Editing a nanobody against a bacterial glyoxalase

The target is a bacterial glyoxalase: MNSKVRPNLINLINSNTSDIERFQNEVLRPIIKMQNNLLVAFFKNYIKNNKIKFNTLKAEVQENKINTILTKDINFKNILIGSIIGHLEENEIEIYFKYKTEINKRIIQIIKQRLHDNFIIHDEAS

The starting nanobody, numbered sequentially rather than by an antibody scheme, is: QVQLVETGGGLVQPGGSLRLSCTASGFDVSFSAMTWYRQAPGKQRELVAVISAIEGRTNYTDSVRGRFTISRDNTKNMVYLQMNSLKPEDTAVYYCNVRFEGSWGQGTQVTVSS

Predicted complex (target, then binder):
């Protein structure tokens, strides 16, 4: 059985960012991958309900739209974060509380990239 | 367990058409960007077509644009590649893939020859 103890996560206050990056790669990325369908569904519903004609936008504008939504719409951002942190184990939740601001930033960065990869197809010609 | 099974390949004359199918299991094609790749003998695998998880967004490599069409049937969990006006240079093994997955199926052989 795989151990749930991560090296040096408890020392993040007094350590370098490599321990947070380990948490990101070993905990956050697997959870976010598991939640792919939910995240995609949340974004599709968001653009439908807000009447955003996302499909008619050029790829660069689509990219900026995703970034703006996930930066400016606090309620939506918190829903997405909640869907990820709800899958943390008890010892991981304690780490989350101690480093919440940085972990939330990384959650949103990873979700942004996943949405970009699933929705945005860069056109070399229209 | 993600599995991708490509079918529909065969031998066809130049100018002919084929429709490739990709049967997906272990995930839902409606929530992922899906791709077709091809690999000709002695060459690296190359991207052919991509379809977004958002409806109506596709793109193609220049050599197939206007001749090939990627599409998706969410109810059957399948992805298709309609190949028209086939040329000998389209001869390759064709693979479908999920943009975030590294797993490959066995592919389906397309041979365009007189």
């Amino acid at each position: 059985m795989n151990s749930k103890v991560r090296p040096n996560l408890i020392n993040l206050i007094n350590s370098n960012t490599s321990d947070i990056e380990r948490f990101q790669n070993e905990v956050l990325r697997p959870i976010i991958k598991m939640q792919n369908n939910l995240l995609v569904a949340f974004f599709k519903n968001y653009i439908k309900n807000n009447k955003i004609k996302f499909n008619t936008l050029k790829a660069e504008v689509q990219e900026n739209k995703i970034n703006t939504i996930l930066t400016k719409d606090i309620n939506f951002k918190n829903i997405l974060i909640g869907s990820i942190i709800g899958h943390l184990e008890e010892n991981e939740i304690e780490i989350y509380f101690k480093y919440k601001t940085e972990i939330n930033k990384r959650i949103i960065q990873i979700i942004k990239q996943r949405l970009h990869d699933n929705f945005i197809i860069h056109d070399e010609a229209s | 367990q993600v599995q991708l099974v490509e079918t529909g390949g065969g031998l066809v004359q130049p100018g002919g058409s084929l429709r490739l199918s990709c049967t997906a299991s272990g995930f839902d094609v409606s929530f992922s960007a899906m791709t077709w790749y091809r690999q000709a003998p002695g060459k690296q695998r190359e991207l052919v077509a991509v379809i977004s998880a958002i409806e109506g967004r596709t793109n193609y490599t220049d050599s197939v644009r206007g001749r090939f069409t990627i599409s998706r049937d969410n109810t059957k969990n399948m992805v298709y590649l309609q190949m028209n006006s086939l040329k000998p240079e389209d001869t390759a093994v064709y693979y479908c893939n999920v943009r975030f997955e590294g797993s490959w199926g066995q592919g389906t052989q397309v041979t365009v020859s007189s």

All structures and binding effects here are model predictions, and experiments might show something different.

The first mutant combines Val50→Ala, Ile54→Leu and Asn59→Tyr in the binder's CDR2 loop. It is predicted to improve binding and becomes the current lead. Leu54 keeps isoleucine's contacts with target Phe54, Asn55 and Phe119 and also reaches Ile47, so its shape may suit this largely hydrophobic patch better. Ala50 still touches target Ile121, as does Tyr59, which gives up a hydrogen bond to the target's His122 backbone. No edit can be credited alone.

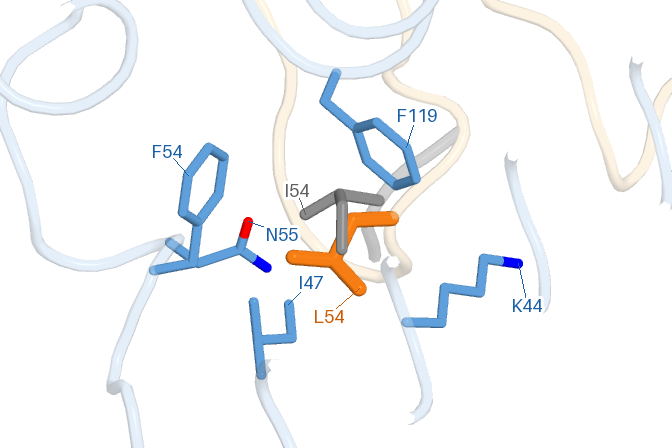
Ile54→Leu near target Ile47, Phe54 and Phe119, with the old side chain gray, the new one orange and target residues blue. Here and below, any dashes link polar atoms that lie close in one sampled model; only those that persist from model to model count as bonds in the text.

With Ala50→Ile, computed binding goes down. Both side chains rest against target Ile121, and the larger one finds no new partner here. Elsewhere, binder Arg99 stops packing against target Asp117 while other packing appears, so the contacts offer no clear explanation.

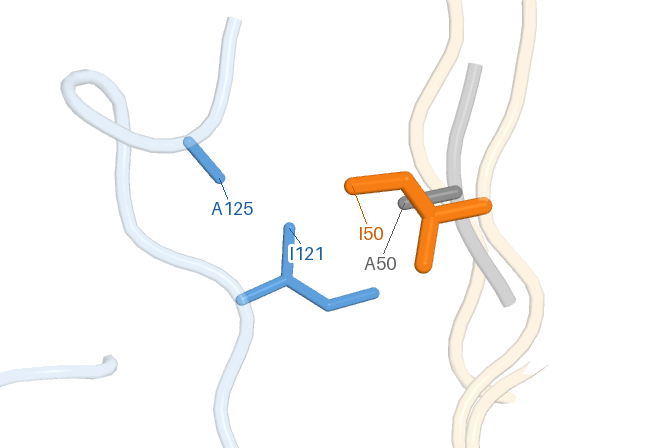
Ala50→Ile beside target Ile121 and Ala125.

Ala33→Gly, Thr58→Asp and Phe100→Ile together rank lower. Glycine keeps the backbone hydrogen bond to target Asn118 but lacks the methyl group that lay against it. In CDR3, Ile100 retains target Asp117 and loses Arg114, while Asp58 finds no stable partner. Thinner packing is a plausible cause.

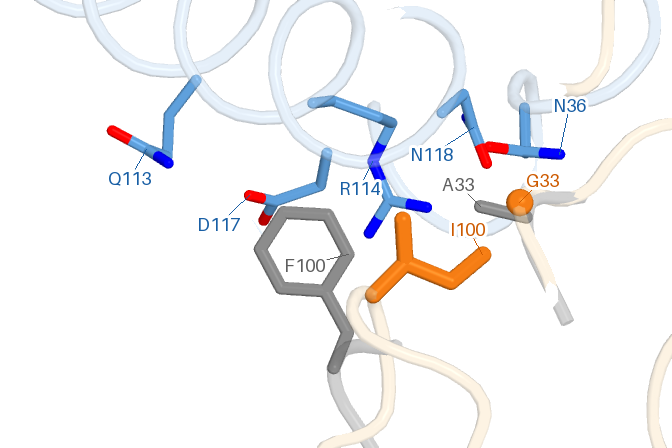
Phe100→Ile and Ala33→Gly with target Arg114, Asp117 and Asn118.

Ser32→Tyr, in CDR1, makes the nanobody more likely to bind, by the model, and joins the current lead. Serine only grazes target Asn36 and Asn118. Tyrosine both packs against Asn36 and hydrogen-bonds to it, which suggests that a ring with a polar tip makes use of space that serine leaves empty.

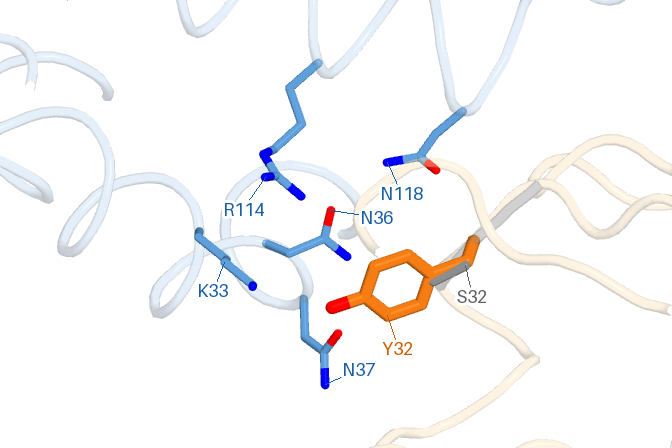
Ser32→Tyr among target Asn36, Asn37 and Asn118.

The next mutant pairs Ala50→Asp with Gly56→Ser, and predicted binding is reduced. Ser56 gains a hydrogen bond to target Asn55, but the backbone of binder Glu55 loses its own. Asp50 puts a charge against the target's hydrophobic Ile121, where shedding water may cost more than a new salt bridge between binder Arg65 and target Glu124 repays.

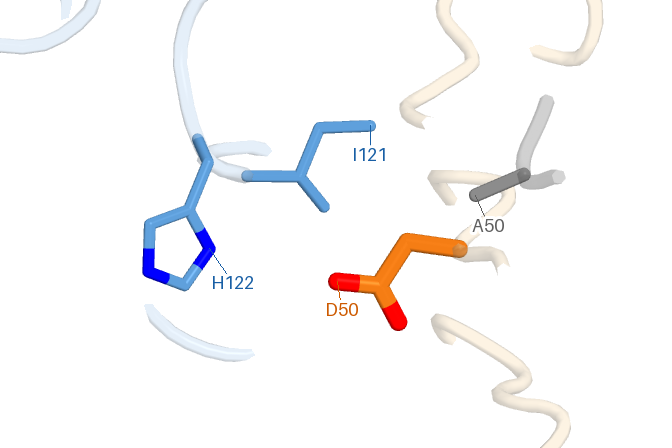
Ala50→Asp beside target Ile121 and His122.

Glu55→Tyr is predicted to impair binding. The ring lies against target Lys44, Asn55 and Phe119, but the backbone hydrogen bond to Asn55 disappears. So do the bonds from binder Ser30 and Ala53 to target Lys44, and from binder Tyr32 to target Asn36. The added packing apparently cannot make up for the disturbed polar contacts.

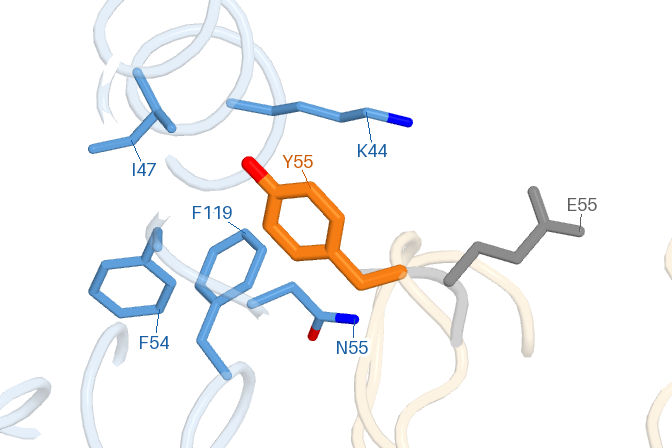
Glu55→Tyr with target Lys44, Asn55 and Phe119.

Ala53→Leu ranks lower than the current lead. Alanine sits against target Asn118 and Phe119, with its backbone hydrogen-bonded to Lys44 and to the Asn118 backbone. Leucine adds packing with target Val40 and Lys44 but loses those bonds. A small side chain probably lets the loop approach closely enough to make them.

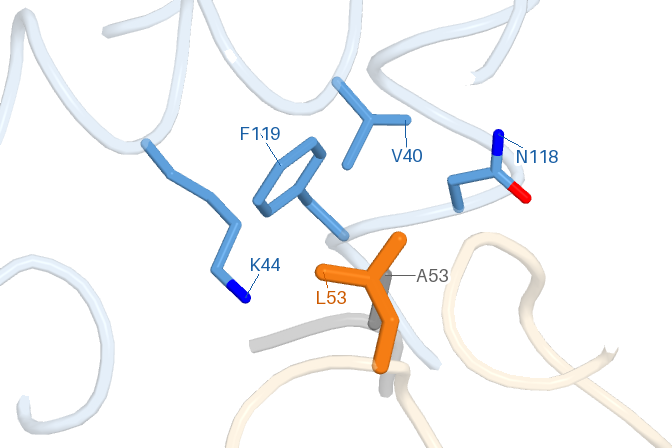
Ala53→Leu among target Val40, Lys44, Asn118 and Phe119.

When Tyr32→Asn, Tyr59→Asn and Arg99→Lys are combined, computed binding goes down. Asn32 still hydrogen-bonds to target Asn36 but no longer packs against it, and Asn59 exchanges packing with target His122 for a bond to its backbone. Lys99 preserves the salt bridge to target Asp117. The missing rings may be responsible, along with lost backbone bonds to target Lys44.

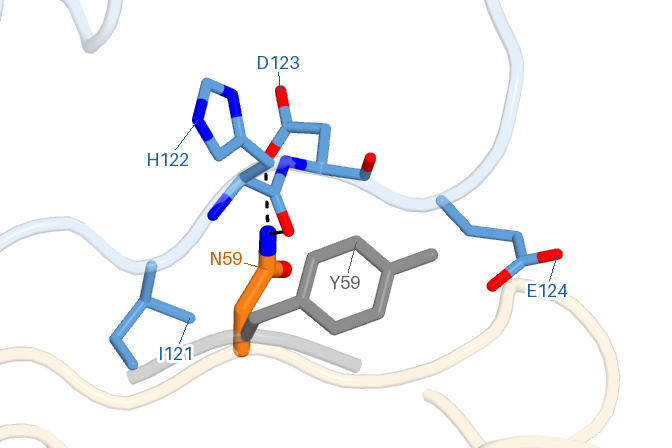
Tyr59→Asn beside target Ile121, His122 and Asp123.

Ser52→Trp with Arg57→Tyr is far less likely to bind, by the model. Arginine's hydrogen bonds to the backbone of target Asn55 and Leu57 vanish, and Tyr57 touches only Asn55. Trp52, for all its bulk, meets only target Ile121, as serine did. Binder Leu54 and Glu55 also lose their hold on target Asn55, hinting that the loop is pushed out of place.

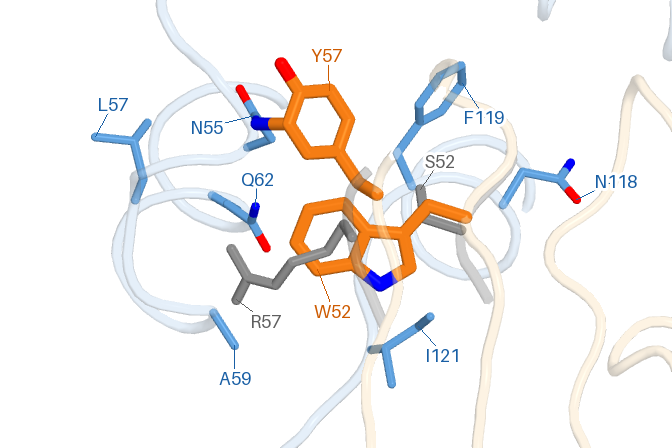
Arg57→Tyr and Ser52→Trp with target Asn55, Leu57 and Ile121.

Predicted binding is greatly reduced by Tyr32→Ala and Leu54→Ala. Ala32 cannot reach target Asn36. Ala54 keeps target Phe119 but lets go of Ile47, Phe54 and Asn55. No other contacts change, so the removed side chains seem to matter directly, though their shares cannot be separated.

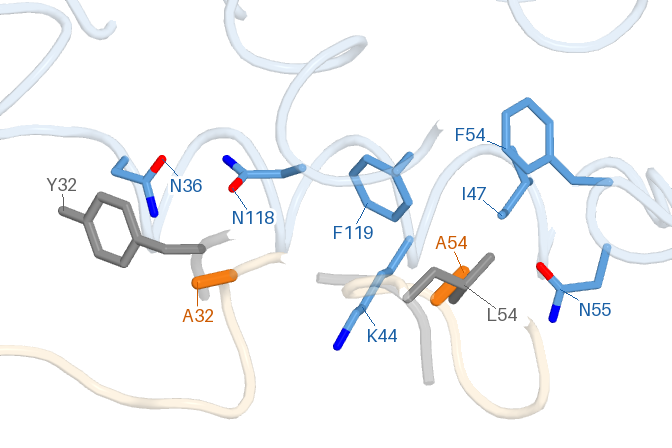
Leu54→Ala and Tyr32→Ala with target Asn36, Ile47, Phe54 and Phe119.

Arg57→Leu, Thr58→Ser and Tyr59→Trp leave predicted binding about unchanged, and the current lead stays. Binder Leu57 cannot make arginine's hydrogen bonds and only brushes the target, while position 58 remains peripheral. Trp59 covers target Ile121 and His122 and extends to Asp123, perhaps offsetting the loss.

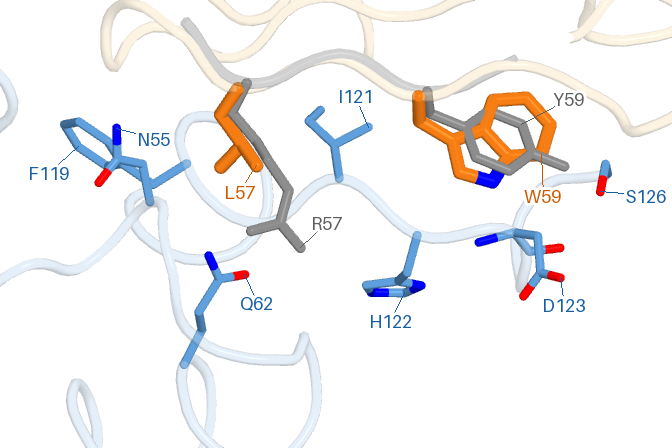
Arg57→Leu and Tyr59→Trp with target Asn55, Ile121, His122 and Asp123.

The Tyr32→Trp mutant ranks lower. Tryptophan still leans on target Asn36, but its hydrogen bond goes to Asn37 instead. An aromatic ring alone thus seems insufficient, and the placement of its polar group probably matters too.

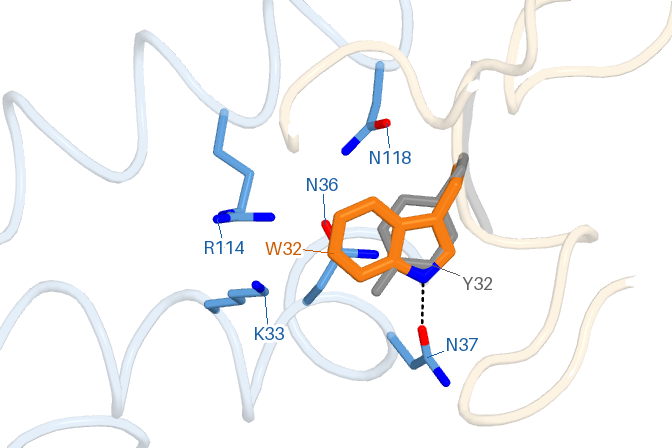
Tyr32→Trp near target Asn36 and Asn37.

With Phe31→Ile and Phe100→Tyr, computed binding goes down sharply. In the current lead, Phe31 lies against target Asn37 and Val40 and bonds to Asn36 through its backbone, while Phe100 rests on target Arg114. The model cannot place this mutant reliably, so there are no trustworthy new contacts to explain the drop or assign it to either edit.

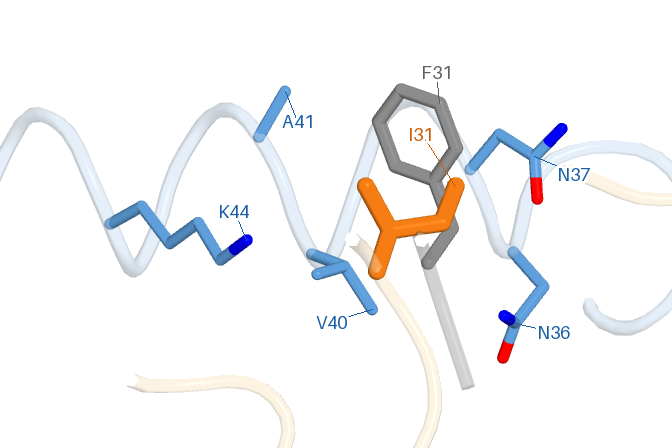
Phe31→Ile near target Asn36, Asn37 and Val40.

The combination of Tyr32→Arg, Tyr59→Asn and Phe100→Lys is predicted to impair binding. Arg32 leaves target Asn36 for Asn118 and brings its positive charge near target Arg114, a likely source of repulsion. Lys100 forms a salt bridge with target Asp117, and Asn59 hydrogen-bonds to target His122 and Asp123. These gains come with the loss of aromatic packing and of backbone bonds to target Lys44.

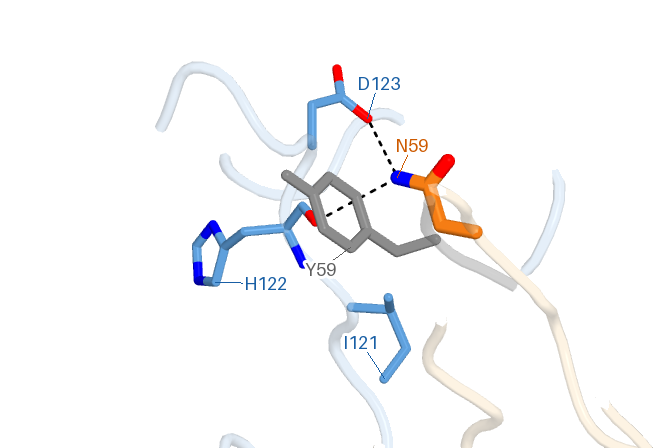
Tyr59→Asn with target Ile121, His122 and Asp123.

A mutant carrying Ser30→Ala, Tyr32→Asn and Tyr59→Asn is less likely to bind, by the model. Binder positions 30 and 53 lose their backbone bonds to target Lys44. Asn32 keeps only the hydrogen bond to target Asn36, and Asn59 only the contact with target Ile121. Small amides again appear to cover less surface than the tyrosines do.

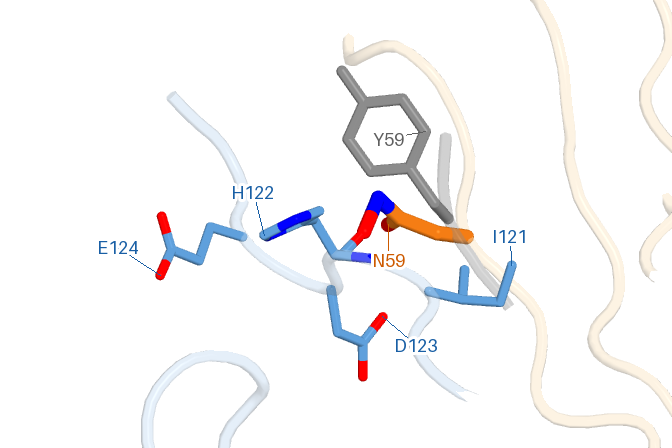
Tyr59→Asn alongside target Ile121 through Glu124.

Ala50→Ile together with Arg57→Tyr ranks higher, and this mutant becomes the current lead. Ile50 now reaches target Glu124 as well as Ile121. Tyr57 gives up arginine's bonds to the target backbone, but spreads over Asn55, Ile121 and His122 and hydrogen-bonds to Gln62. Binder Thr58 and Ser52 gain hydrogen bonds to target His122 and Asn118, respectively. Ile50 ranked lower alone in an earlier background, and Tyr57 far lower alongside Trp52, so their value seems to depend on their neighbors.

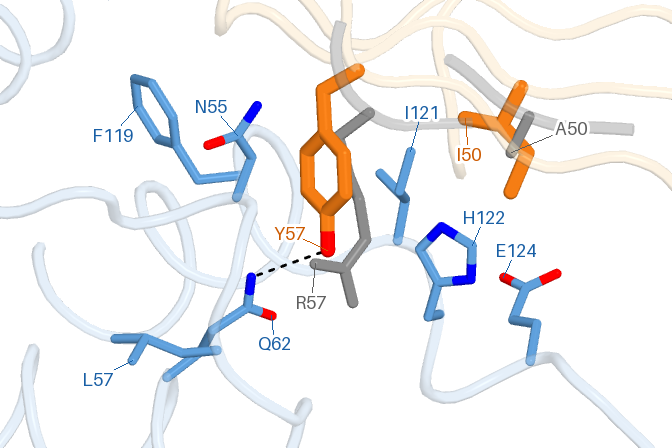
Arg57→Tyr and Ala50→Ile with target Asn55, Gln62, Ile121, His122 and Glu124.

Predicted binding is reduced when Tyr32→Lys accompanies Ile50→Val. Lysine touches target Asn36 without hydrogen-bonding to it and, like arginine before it, sits near the target's positive Arg114. The shorter Val50 keeps target Ile121 but falls short of Glu124. Either change could contribute.

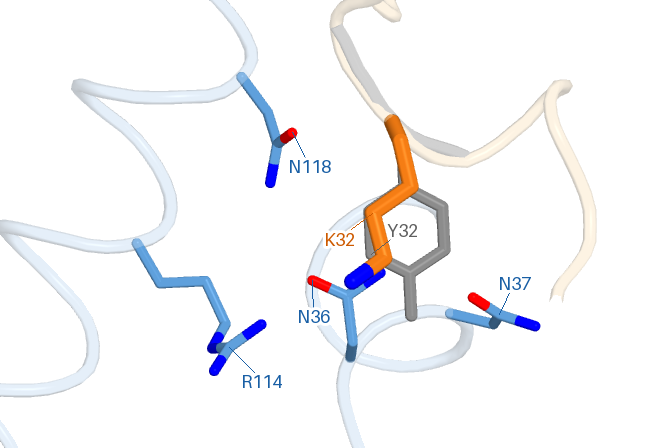
Tyr32→Lys near target Asn36 and Arg114.

Tyr32→His is predicted to impair binding. Histidine preserves the hydrogen bond to target Asn36 but loses the packing, the reverse of tryptophan. Tyrosine's advantage may be that it supplies both. Farther away, binder Leu47 parts from target Glu124, and binder Thr58 loses its bond to target His122.

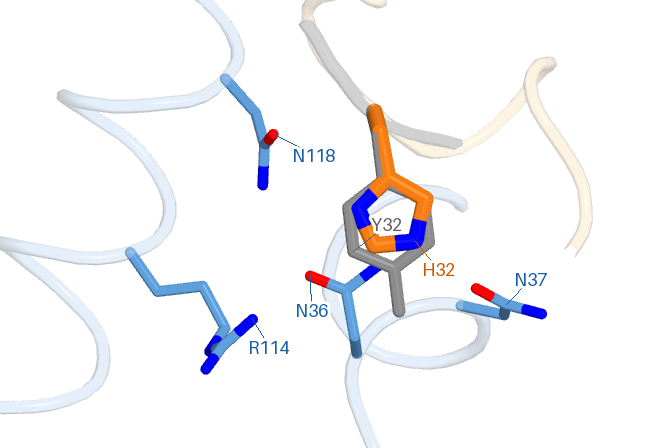
Tyr32→His among target Asn36, Asn37 and Asn118.

Tyr57→Arg and Tyr59→Asn restore the starting residues at these positions, and computed binding falls steeply. Hydrogen bonds to the backbone of target Asn55, Leu57 and His122 return. However, the tyrosines' packing over target His122, Glu124 and Ala125 is gone, as are the bond to Gln62 and binder Arg99's salt bridge with target Asp123. This stretch of the target appears to favor broad rings.

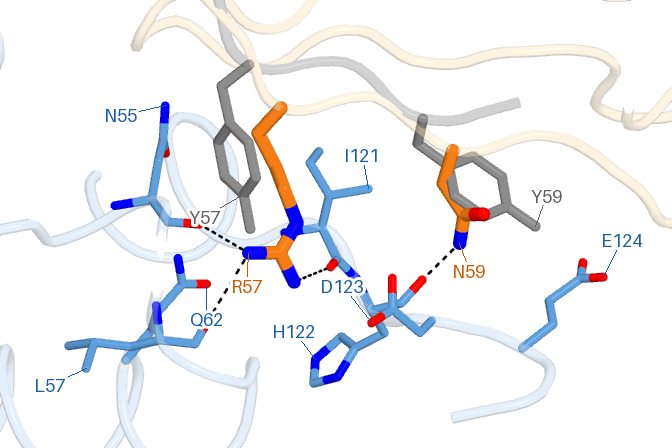
Tyr57→Arg and Tyr59→Asn with target Asn55, Gln62, His122 and Glu124.

The best design overall carries Ser32→Tyr, Val50→Ile, Ile54→Leu, Arg57→Tyr and Asn59→Tyr. Its predicted binding is far better than the starting nanobody's, and its interface is modelled with confidence.

Its sequence is: QVQLVETGGGLVQPGGSLRLSCTASGFDVSFYAMTWYRQAPGKQRELVAIISALEGYTYYTDSVRGRFTISRDNTKNMVYLQMNSLKPEDTAVYYCNVRFEGSWGQGTQVTVSS

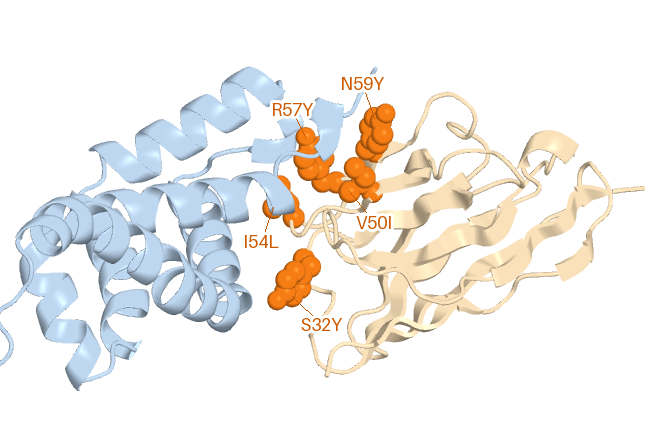
The final complex, with the target pale blue, the binder pale orange and side chains that differ from the start as orange spheres.

The predictions favor a binder whose CDR2 covers the target from Ile121 to Ala125, using Ile50 and Tyr57 together, alongside an aromatic residue at 59. They favor leucine at binder position 54, against target Phe54 and Phe119, and tyrosine at 32, both packing against and bonding to target Asn36. Small residues at binder positions 33, 52 and 53 appear to preserve close hydrogen bonds with target Asn118. The favored design also retains Phe31 against target Val40, Phe100 against target Asp117, and Arg99 paired with the target's acidic Asp123 and Glu124, although none of these was edited alone.

The predictions disfavor leucine at binder position 53 and tyrosine at 55, where added packing displaces hydrogen bonds. With less certainty, because the edits came in combinations, they also argue against positive charge at 32, negative charge at 50, tryptophan at 52, and trading the interface's aromatic rings for smaller side chains.